The target is a toxin from Methylopila, possibly a single domain of it.

Target sequence: MAYRTTAAAKADLFALFRYGVENFGVAKADAYFSDLLDALDLVSDAPGVGVARPELDPPCRVLFHRLHAIYYGVESDGGVLILRVLHATRDWRRHL

Starting minibinder: MKEEEEEEEKRFEMSEEDLKKILKGFVGSVKKKIKDPKKRVKYFEAIYRVLLKMLDRFAKHDNASEKEAEIMKKLFKEIKKEV

The two are predicted to dock like this:
Amino acid sequence: MAYRTTAAAKADLFALFRYGVENFGVAKADAYFSDLLDALDLVSDAPGVGVARPELDPPCRVLFHRLHAIYYGVESDGGVLILRVLHATRDWRRHL
Amino acid sequence: MKEEEEEEEKRFEMSEEDLKKILKGFVGSVKKKIKDPKKRVKYFEAIYRVLLKMLDRFAKHDNASEKEAEIMKKLFKEIKKEV
Repeated sequence: MAYRTTAAAKADLFALFRYGVENFGVAKADAYFSDLLDALDLVSDAPGVGVARPELDPPCRVLFHRLHAIYYGVESDGGVLILRVLHATRDWRRHL
Repeated sequence: MKEEEEEEEKRFEMSEEDLKKILKGFVGSVKKKIKDPKKRVKYFEAIYRVLLKMLDRFAKHDNASEKEAEIMKKLFKEIKKEV
């Protein structure tokens, strides 16, 4: 399985890494984000692991991984589109 | 047709300007945290290697990320001087 990342999702990931570097240092930030990137691979390999959110726009699935929520869609060819990666207490739909 | 393809690609591509802003943000972070210029450069290089690793992992599935990794390499050489 393969996944693509939107520019917004990449920006989310870079911002989260920066937060990690600033607060915990590069080594701990690297370790956390390697783990988070492994979760993206998991989503790609088994897209059903997240919870369906058909009411969202766009309709998507959400996997909660540690401190972050991974928002993703499944394309018609079975590929995964990573839409956003947000802090778990900051649902982008709730905050607009 | 060409405008629609370019618009679709832009949803997946980060611009050079976007990537530059990301690297400059880390320059600020390094300067705030580390006073020794030699240690700043070493720390910034460690950050850069993680950023590039991220883009390389995405590039396994996405041509836009491959282009972004090349741009990041170019920008690193330019921006490293500011550390």

All structures and changes in binding described here are computational predictions, not measurements.

## Variant 1: positions 12 and 61

The starting design, the first template, receives F12→D and H61→Y. Binder F12 lies against target R4, T5, T6 and L81, while H61 meets target A2 and Y3. The pair is predicted to be neutral, so the template is unchanged. D12 only grazes target T6 and A7, and Y61 keeps the A2 contact. The ring at 12 may be dispensable, or new binder contacts with target L13, F14 and L40 may compensate.

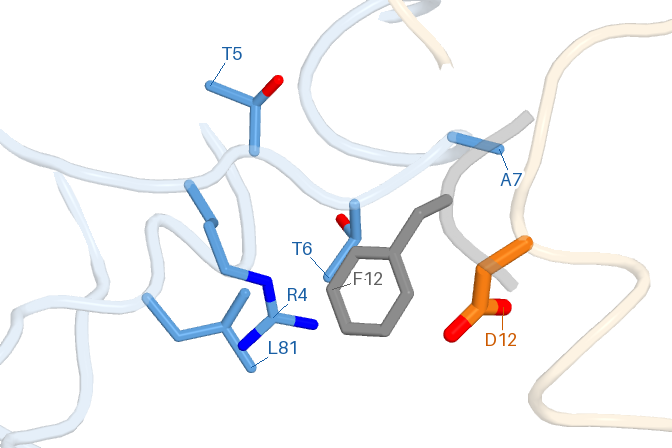
F12→D beside target R4, T5, T6, A7 and L81, with the old side chain gray, the new one orange and target residues blue. Here and below, any dashes link polar atoms that lie close in one sampled model; the discussion ignores those that don't recur across predictions.

## Variant 2: positions 29 and 62

S29→D replaces a serine hydrogen-bonded to target R18 and E22, and D62→E lengthens an acid paired with target K10. The variant ranks level with the template and is not kept. D29 forms a salt bridge with R18, while E62 holds K10 and hydrogen-bonds to the target's T5 backbone. These exposed polar interactions probably trade for others of similar worth.

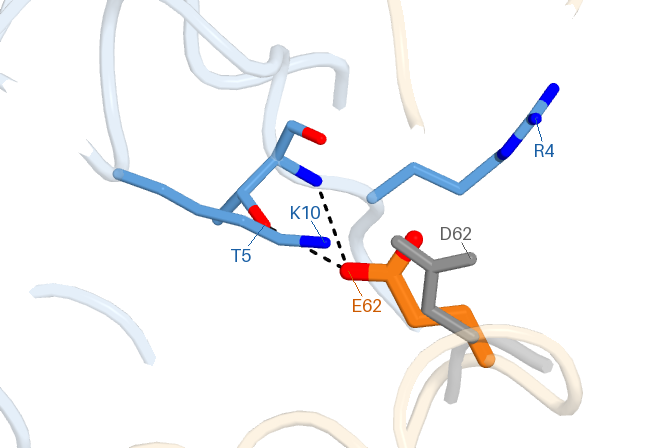
D62→E with target R4, T5 and K10.

## Variant 3: positions 51 and 55

L51→W and L55→N alter neighboring leucines on binder helix 3. Both touch target F14, and L51 also reaches F17. Together the substitutions are predicted to be deleterious. W51 keeps only F14, N55 disengages, and binder F58 loses target T5 and K10. Tryptophan may be too bulky between these aromatic rings, or asparagine too polar beside them.

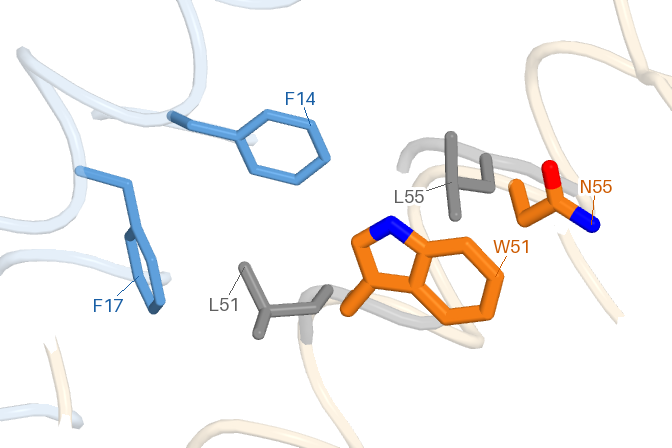
L51→W and L55→N near target F14 and F17.

## Variant 4: positions 11, 22, 62 and 65

The substitutions are R11→P, I22→Y, D62→P and S65→A. In the template, R11 makes a backbone hydrogen bond with target A7, I22 touches target F14, and D62 and S65 bond to target K10. This combination ranks lower. Y22 adds contact with target R18, but the other replacements all lose their partners. Proline lacks an amide hydrogen and constrains the backbone, so either proline could be responsible, though neither is tested alone.

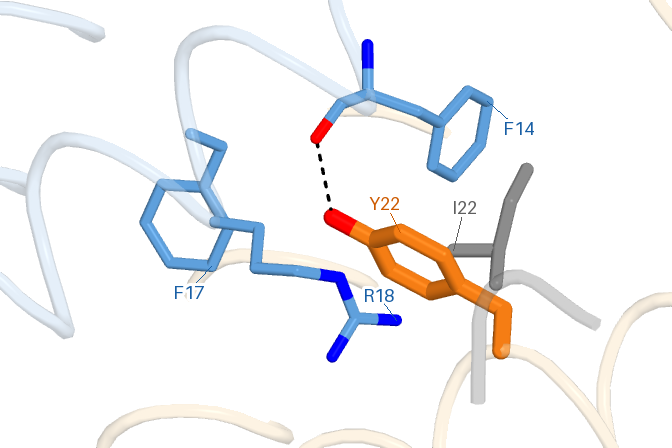
I22→Y alongside target F14, F17 and R18.

## Variant 5: positions 46, 55, 58 and 64

This variant combines A46→P, L55→M, F58→K and A64→L. Binder A46 touches target V26, L55 touches F14, and A64 lies at the fringe of K10. F58 nestles among target Y3, T5, K10, L13 and L37. The predicted effect is damaging. K58 and M55 make no lasting contact and P46 only brushes V26, although L64 now rests against K10. Vacating a largely hydrophobic pocket is a likely cost, and proline may also distort helix 3.

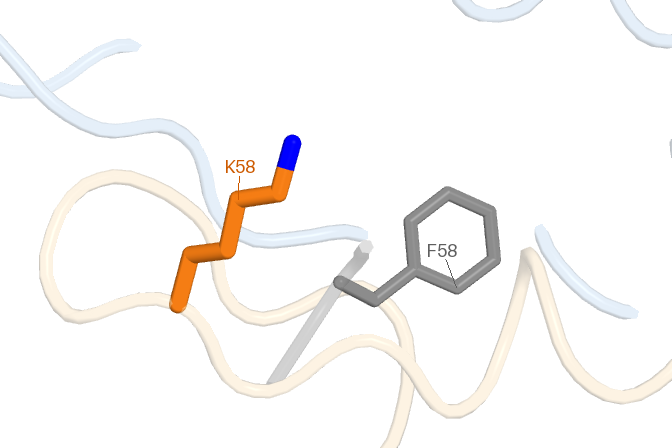
F58→K, with the old binder laid onto the new pose and no target residue close enough to draw.

## Variant 6: positions 12 and 14

F12→N removes the ring beside target R4, T5, T6 and L81. M14→L changes a loop residue touching target A7, K10, A11 and F14. Both are predicted to be tolerated, without a gain that would replace the template. N12 retains T5, T6 and the backbone hydrogen bond to K10, while L14 gives up only A11. Position 12 again seems to manage without an aromatic side chain.

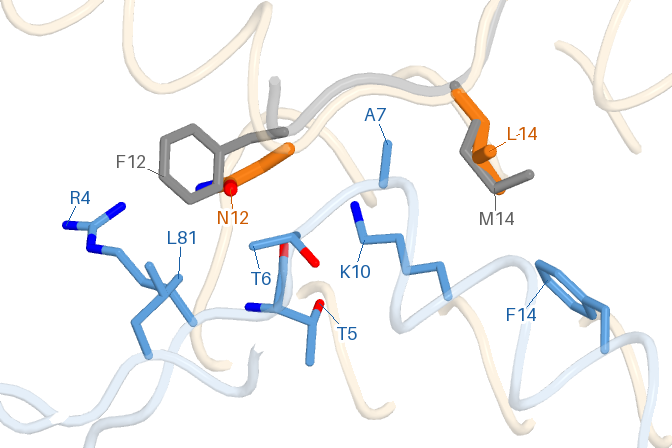
F12→N and M14→L with target R4, T5, T6, A7, K10, F14 and L81.

## Variant 7: positions 43 and 64

Y43→E replaces a tyrosine that covers target V21 and V26 and hydrogen-bonds to the V26 backbone. A64→Q enlarges a residue just within reach of target K10. The ranking is essentially unchanged, and the template stays. E43 still touches V26, and Q64 remains peripheral. The tyrosine's extra interactions probably contribute little at this edge of the interface.

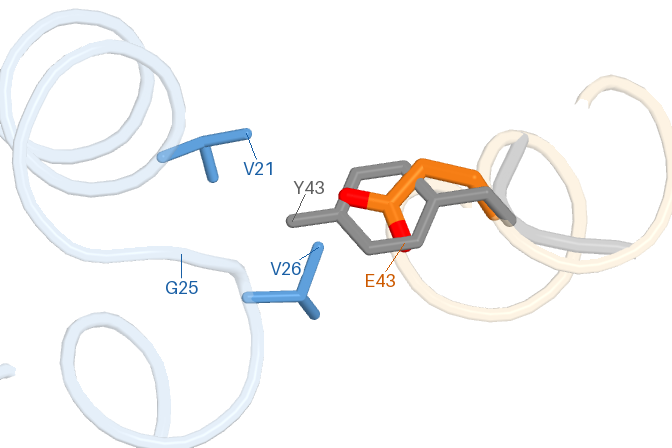
Y43→E next to target V21, G25 and V26.

## Variant 8: positions 53 and 68

K53→L and E68→F put hydrophobic side chains in place of charged ones, which form salt bridges with target D30 and K10, respectively. The result ranks below the template. Neither new residue engages the target, and binder S65 loses its hydrogen bond to K10. Giving up charge pairing without gaining packing plausibly explains the drop, though the two positions need not matter equally.

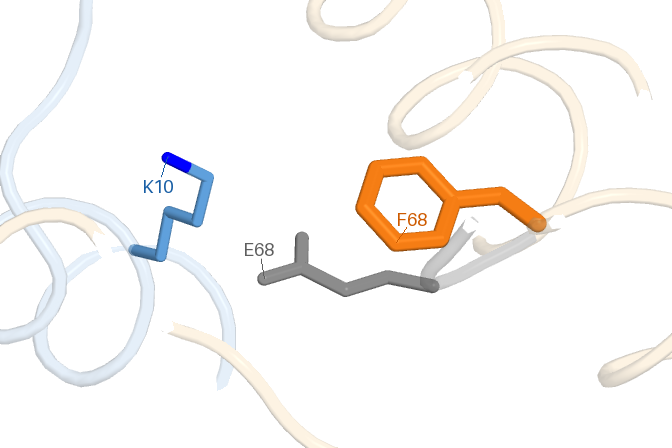
E68→F near target K10.

## Variant 9: positions 14 and 65

M14→L returns, now with S65→I. The methionine spans target A7, K10, A11 and F14, and the serine hydrogen-bonds to K10. The prediction is neutral, and neither substitution is kept. L14 again holds everything but A11, while I65 only skims target T5 and K10. Leucine appears an adequate stand-in for methionine, and the serine's hydrogen bond seems expendable.

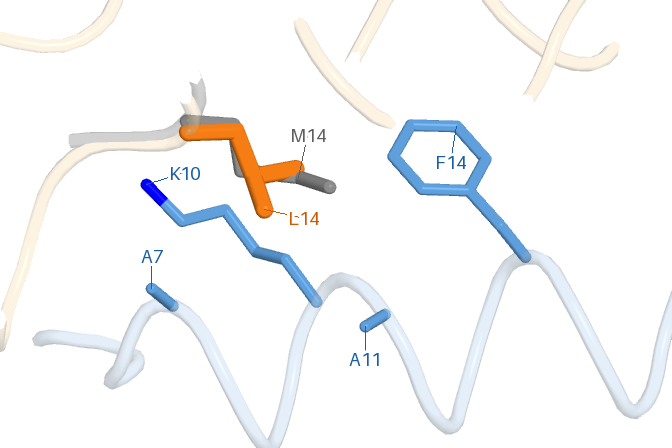
M14→L among target A7, K10, A11 and F14.

## Variant 10: positions 43, 53, 61 and 68

Here Y43→E and H61→Y join K53→R and E68→N. In the template, Y43 contacts target V21 and V26, K53 pairs with D30, H61 meets A2 and Y3, and E68 pairs with K10. The set is predicted to be beneficial, and it becomes the new template.

R53 preserves the D30 salt bridge, Y61 touches A2 and Y3, E43 keeps V26, and N68 largely releases K10. Elsewhere, binder E9 pairs with target R4, L19 reaches target F14, and V50 reaches target F33. Since Y43→E and H61→Y both appeared in neutral variants, the gain may come from R53, N68 or the combination. It also suggests that variant 8 suffered more from losing the D30 bridge than from losing E68's charge.

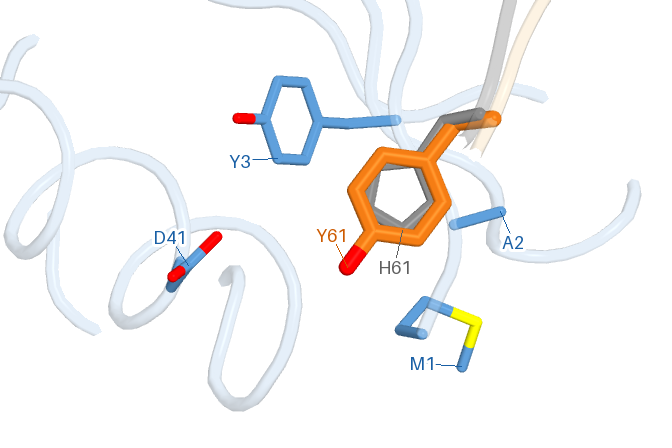
H61→Y with target M1, A2, Y3 and D41.

## Variant 11: positions 47 and 58

The new template receives I47→Q and F58→H. Binder I47 sits against target V21 and V26, and F58 is now surrounded by target Y3, T5, L13, L37 and L40. The variant ranks far lower. Its placement on the target is too uncertain to assign contacts. Both substitutions bring polar groups to hydrophobic patches, which may undermine helix 3 at two separate points.

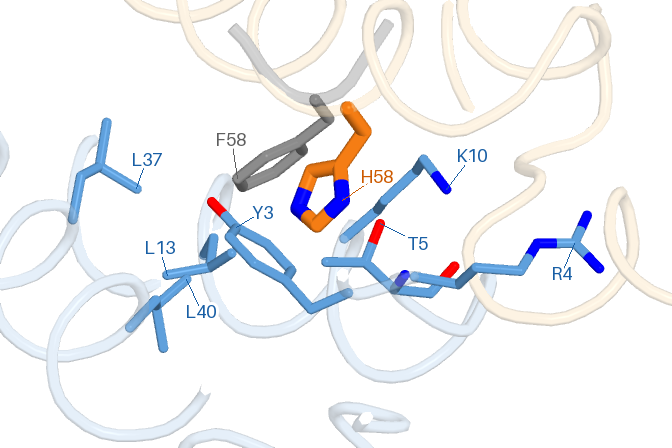
F58→H, laid onto the earlier design's pose, with target Y3, T5, L13, L37 and L40.

## Variant 12: positions 29 and 62

S29→E changes the serine bonded to target R18 and E22, while D62→I removes an acid that now pairs with target R4. This is predicted to be severely damaging. The binder shifts, E29 has no stable partner, and I62 settles against target Y3, T5, K10, L13 and L37, much of the pocket that F58 fills in the template. An added hydrophobic residue in this loop may compete for that pocket and pull the binder out of register.

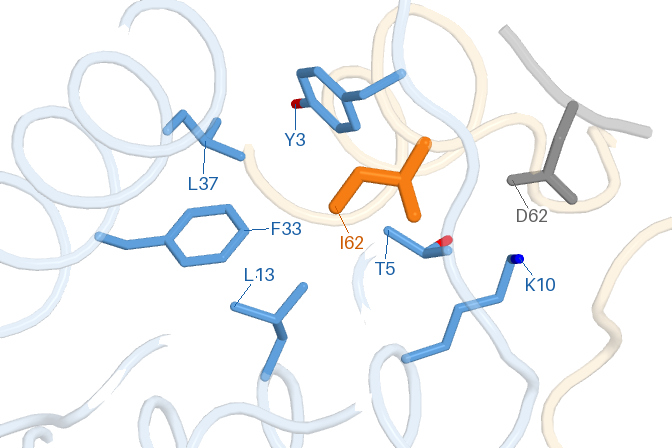
D62→I, with the old binder laid onto the new pose, among target Y3, T5, K10, L13, F33 and L37.

## Variant 13: positions 22, 58, 62 and 72

I22→L and M72→G alter binder residues touching target F14. They accompany F58→P, in the pocket by target L13 and L37, and D62→E, at the salt bridge with target R4. The ranking falls steeply. In a shifted pose, L22 still meets F14, but P58, E62 and G72 are all detached. D62→E was tolerated earlier, so likelier causes are the missing phenylalanine and the helix-weakening proline and glycine.

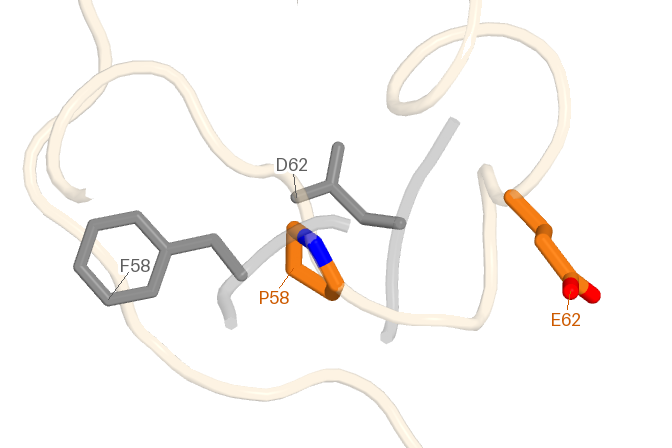
F58→P and D62→E, with the old binder laid onto the new pose and no target residue near enough to show.

## Variant 14: positions 50, 57, 58 and 62

The substitutions are V50→L, R57→Q, F58→E and D62→Y. Binder V50 touches target F17, D30 and F33, and R57 lies along target L37 while forming salt bridges with D38 and D41. F58 fills its pocket, and D62 pairs with target R4. The combination is predicted to be strongly deleterious, and no reliable arrangement of the complex emerges. Placing an acid in a hydrophobic pocket while removing the neighboring positive charge is a plausible cause, but the individual effects cannot be separated.

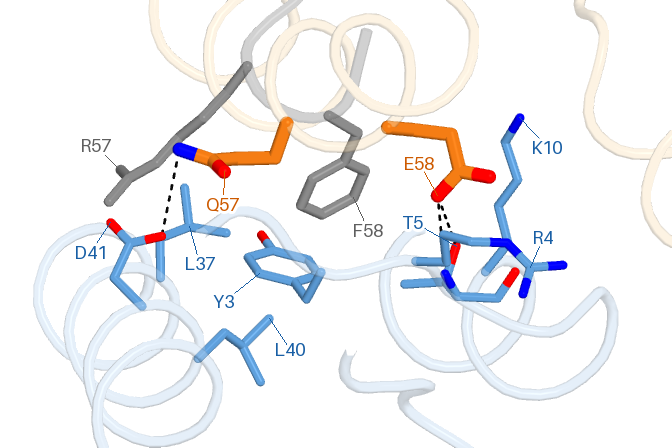
F58→E and R57→Q with target Y3, R4, T5, K10, L37, L40 and D41.

## Variant 15: positions 9, 12, 43 and 47

E9→D shortens the acid paired with target R4, and F12→S removes the ring against target R4, T6 and L81. E43→M and I47→L change residues touching target V26, with I47 also meeting V21. This variant ranks lower than the template. D9 loses the salt bridge, S12 keeps only its backbone bond to target K10, and M43 makes glancing contact, while L47 adds target F17. Position 12 accepted polar residues before, so several small losses may be accumulating.

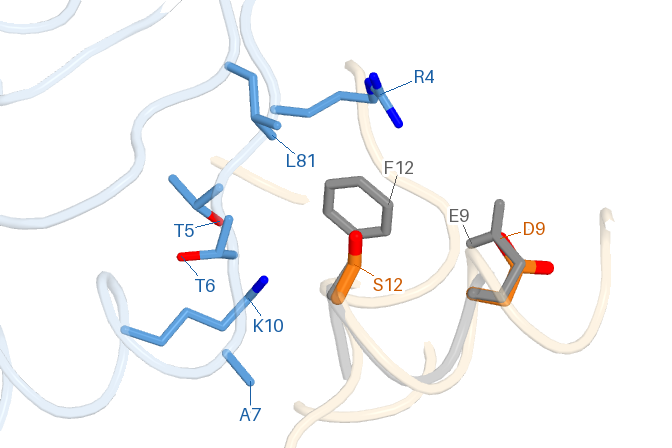
F12→S and E9→D beside target R4, T5, T6, A7, K10 and L81.

## Variant 16: positions 51 and 56

L51→M changes the leucine against target F14 and F17, and D56→E changes a residue with no regular target partner. The pair is predicted to be advantageous, and both substitutions enter the template. M51 touches the same rings and E56 stays out of contact, so the contacts do not explain the gain. Flexible methionine may fit the rings better than leucine or tryptophan, and glutamate generally favors helices more than aspartate does.

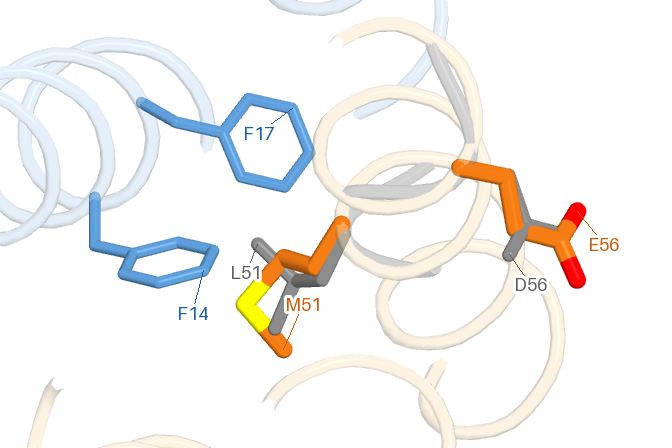
L51→M and D56→E with target F14 and F17.

## Variant 17: positions 29 and 65

S29→D and S65→A are made on the updated template, where S29 only brushes target E22 and S65 hydrogen-bonds to target K10. The predicted effect is neutral, leaving the template in place. D29 again pairs with target R18, but binder K33 loses its hydrogen bond to the E22 backbone, and A65 scarcely reaches K10. As before, these polar contacts appear exchangeable.

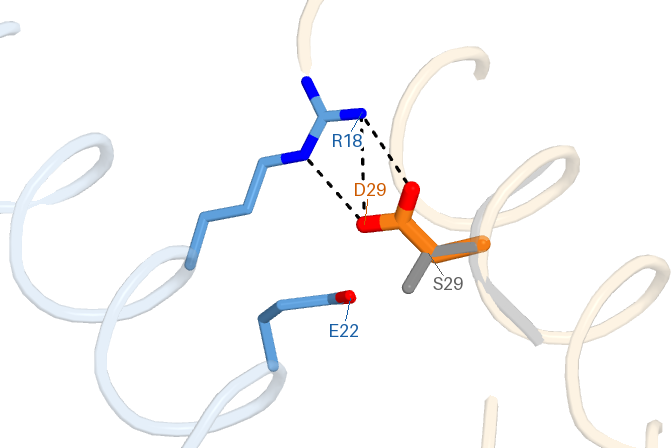
S29→D near target R18 and E22.

## The resulting design

The best design is variant 16, which ranks higher than the start and has a confidently predicted interface. It carries Y43→E, L51→M, K53→R, D56→E, H61→Y and E68→N.

Final sequence: MKEEEEEEEKRFEMSEEDLKKILKGFVGSVKKKIKDPKKRVKEFEAIYRVMLRMLERFAKYDNASEKNAEIMKKLFKEIKKEV

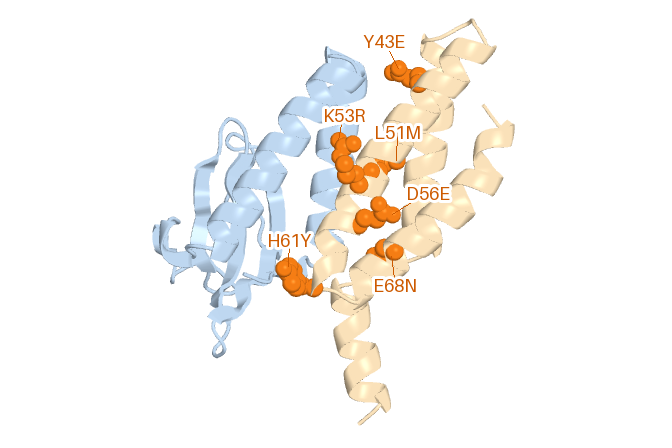
The whole final complex, with the target pale blue, the binder pale orange and side chains that differ from the start shown as orange spheres.

The predictions favor a continuous hydrophobic face centered on binder helix 3. F58 fills the pocket formed by target Y3, T5, L13, L37 and L40, and every variant replacing it ranks lower, though always with other substitutions present. Binder M14, I22, F26, V50, M51, M54 and L55 cover the surface around target F14, F17 and F33, while I47 meets V21 and V26. Medium-sized nonpolar side chains appear to suit 47, 51 and 55, with methionine at 51 in the best design.

Around that face, the predictions favor complementary charges: arginine at 53 for target D30, arginine at 57 for D38 and D41, and an acid at 62 for R4 and K10. Positions 12, 43, 61, 64 and 65 look more permissive, and 29 accepts serine or aspartate. The choices to avoid, as inferred from combined substitutions, are polar residues at 47, 55 or 58, tryptophan at 51, hydrophobic residues at 53 or 62, and proline or glycine introduced into the contacting helices.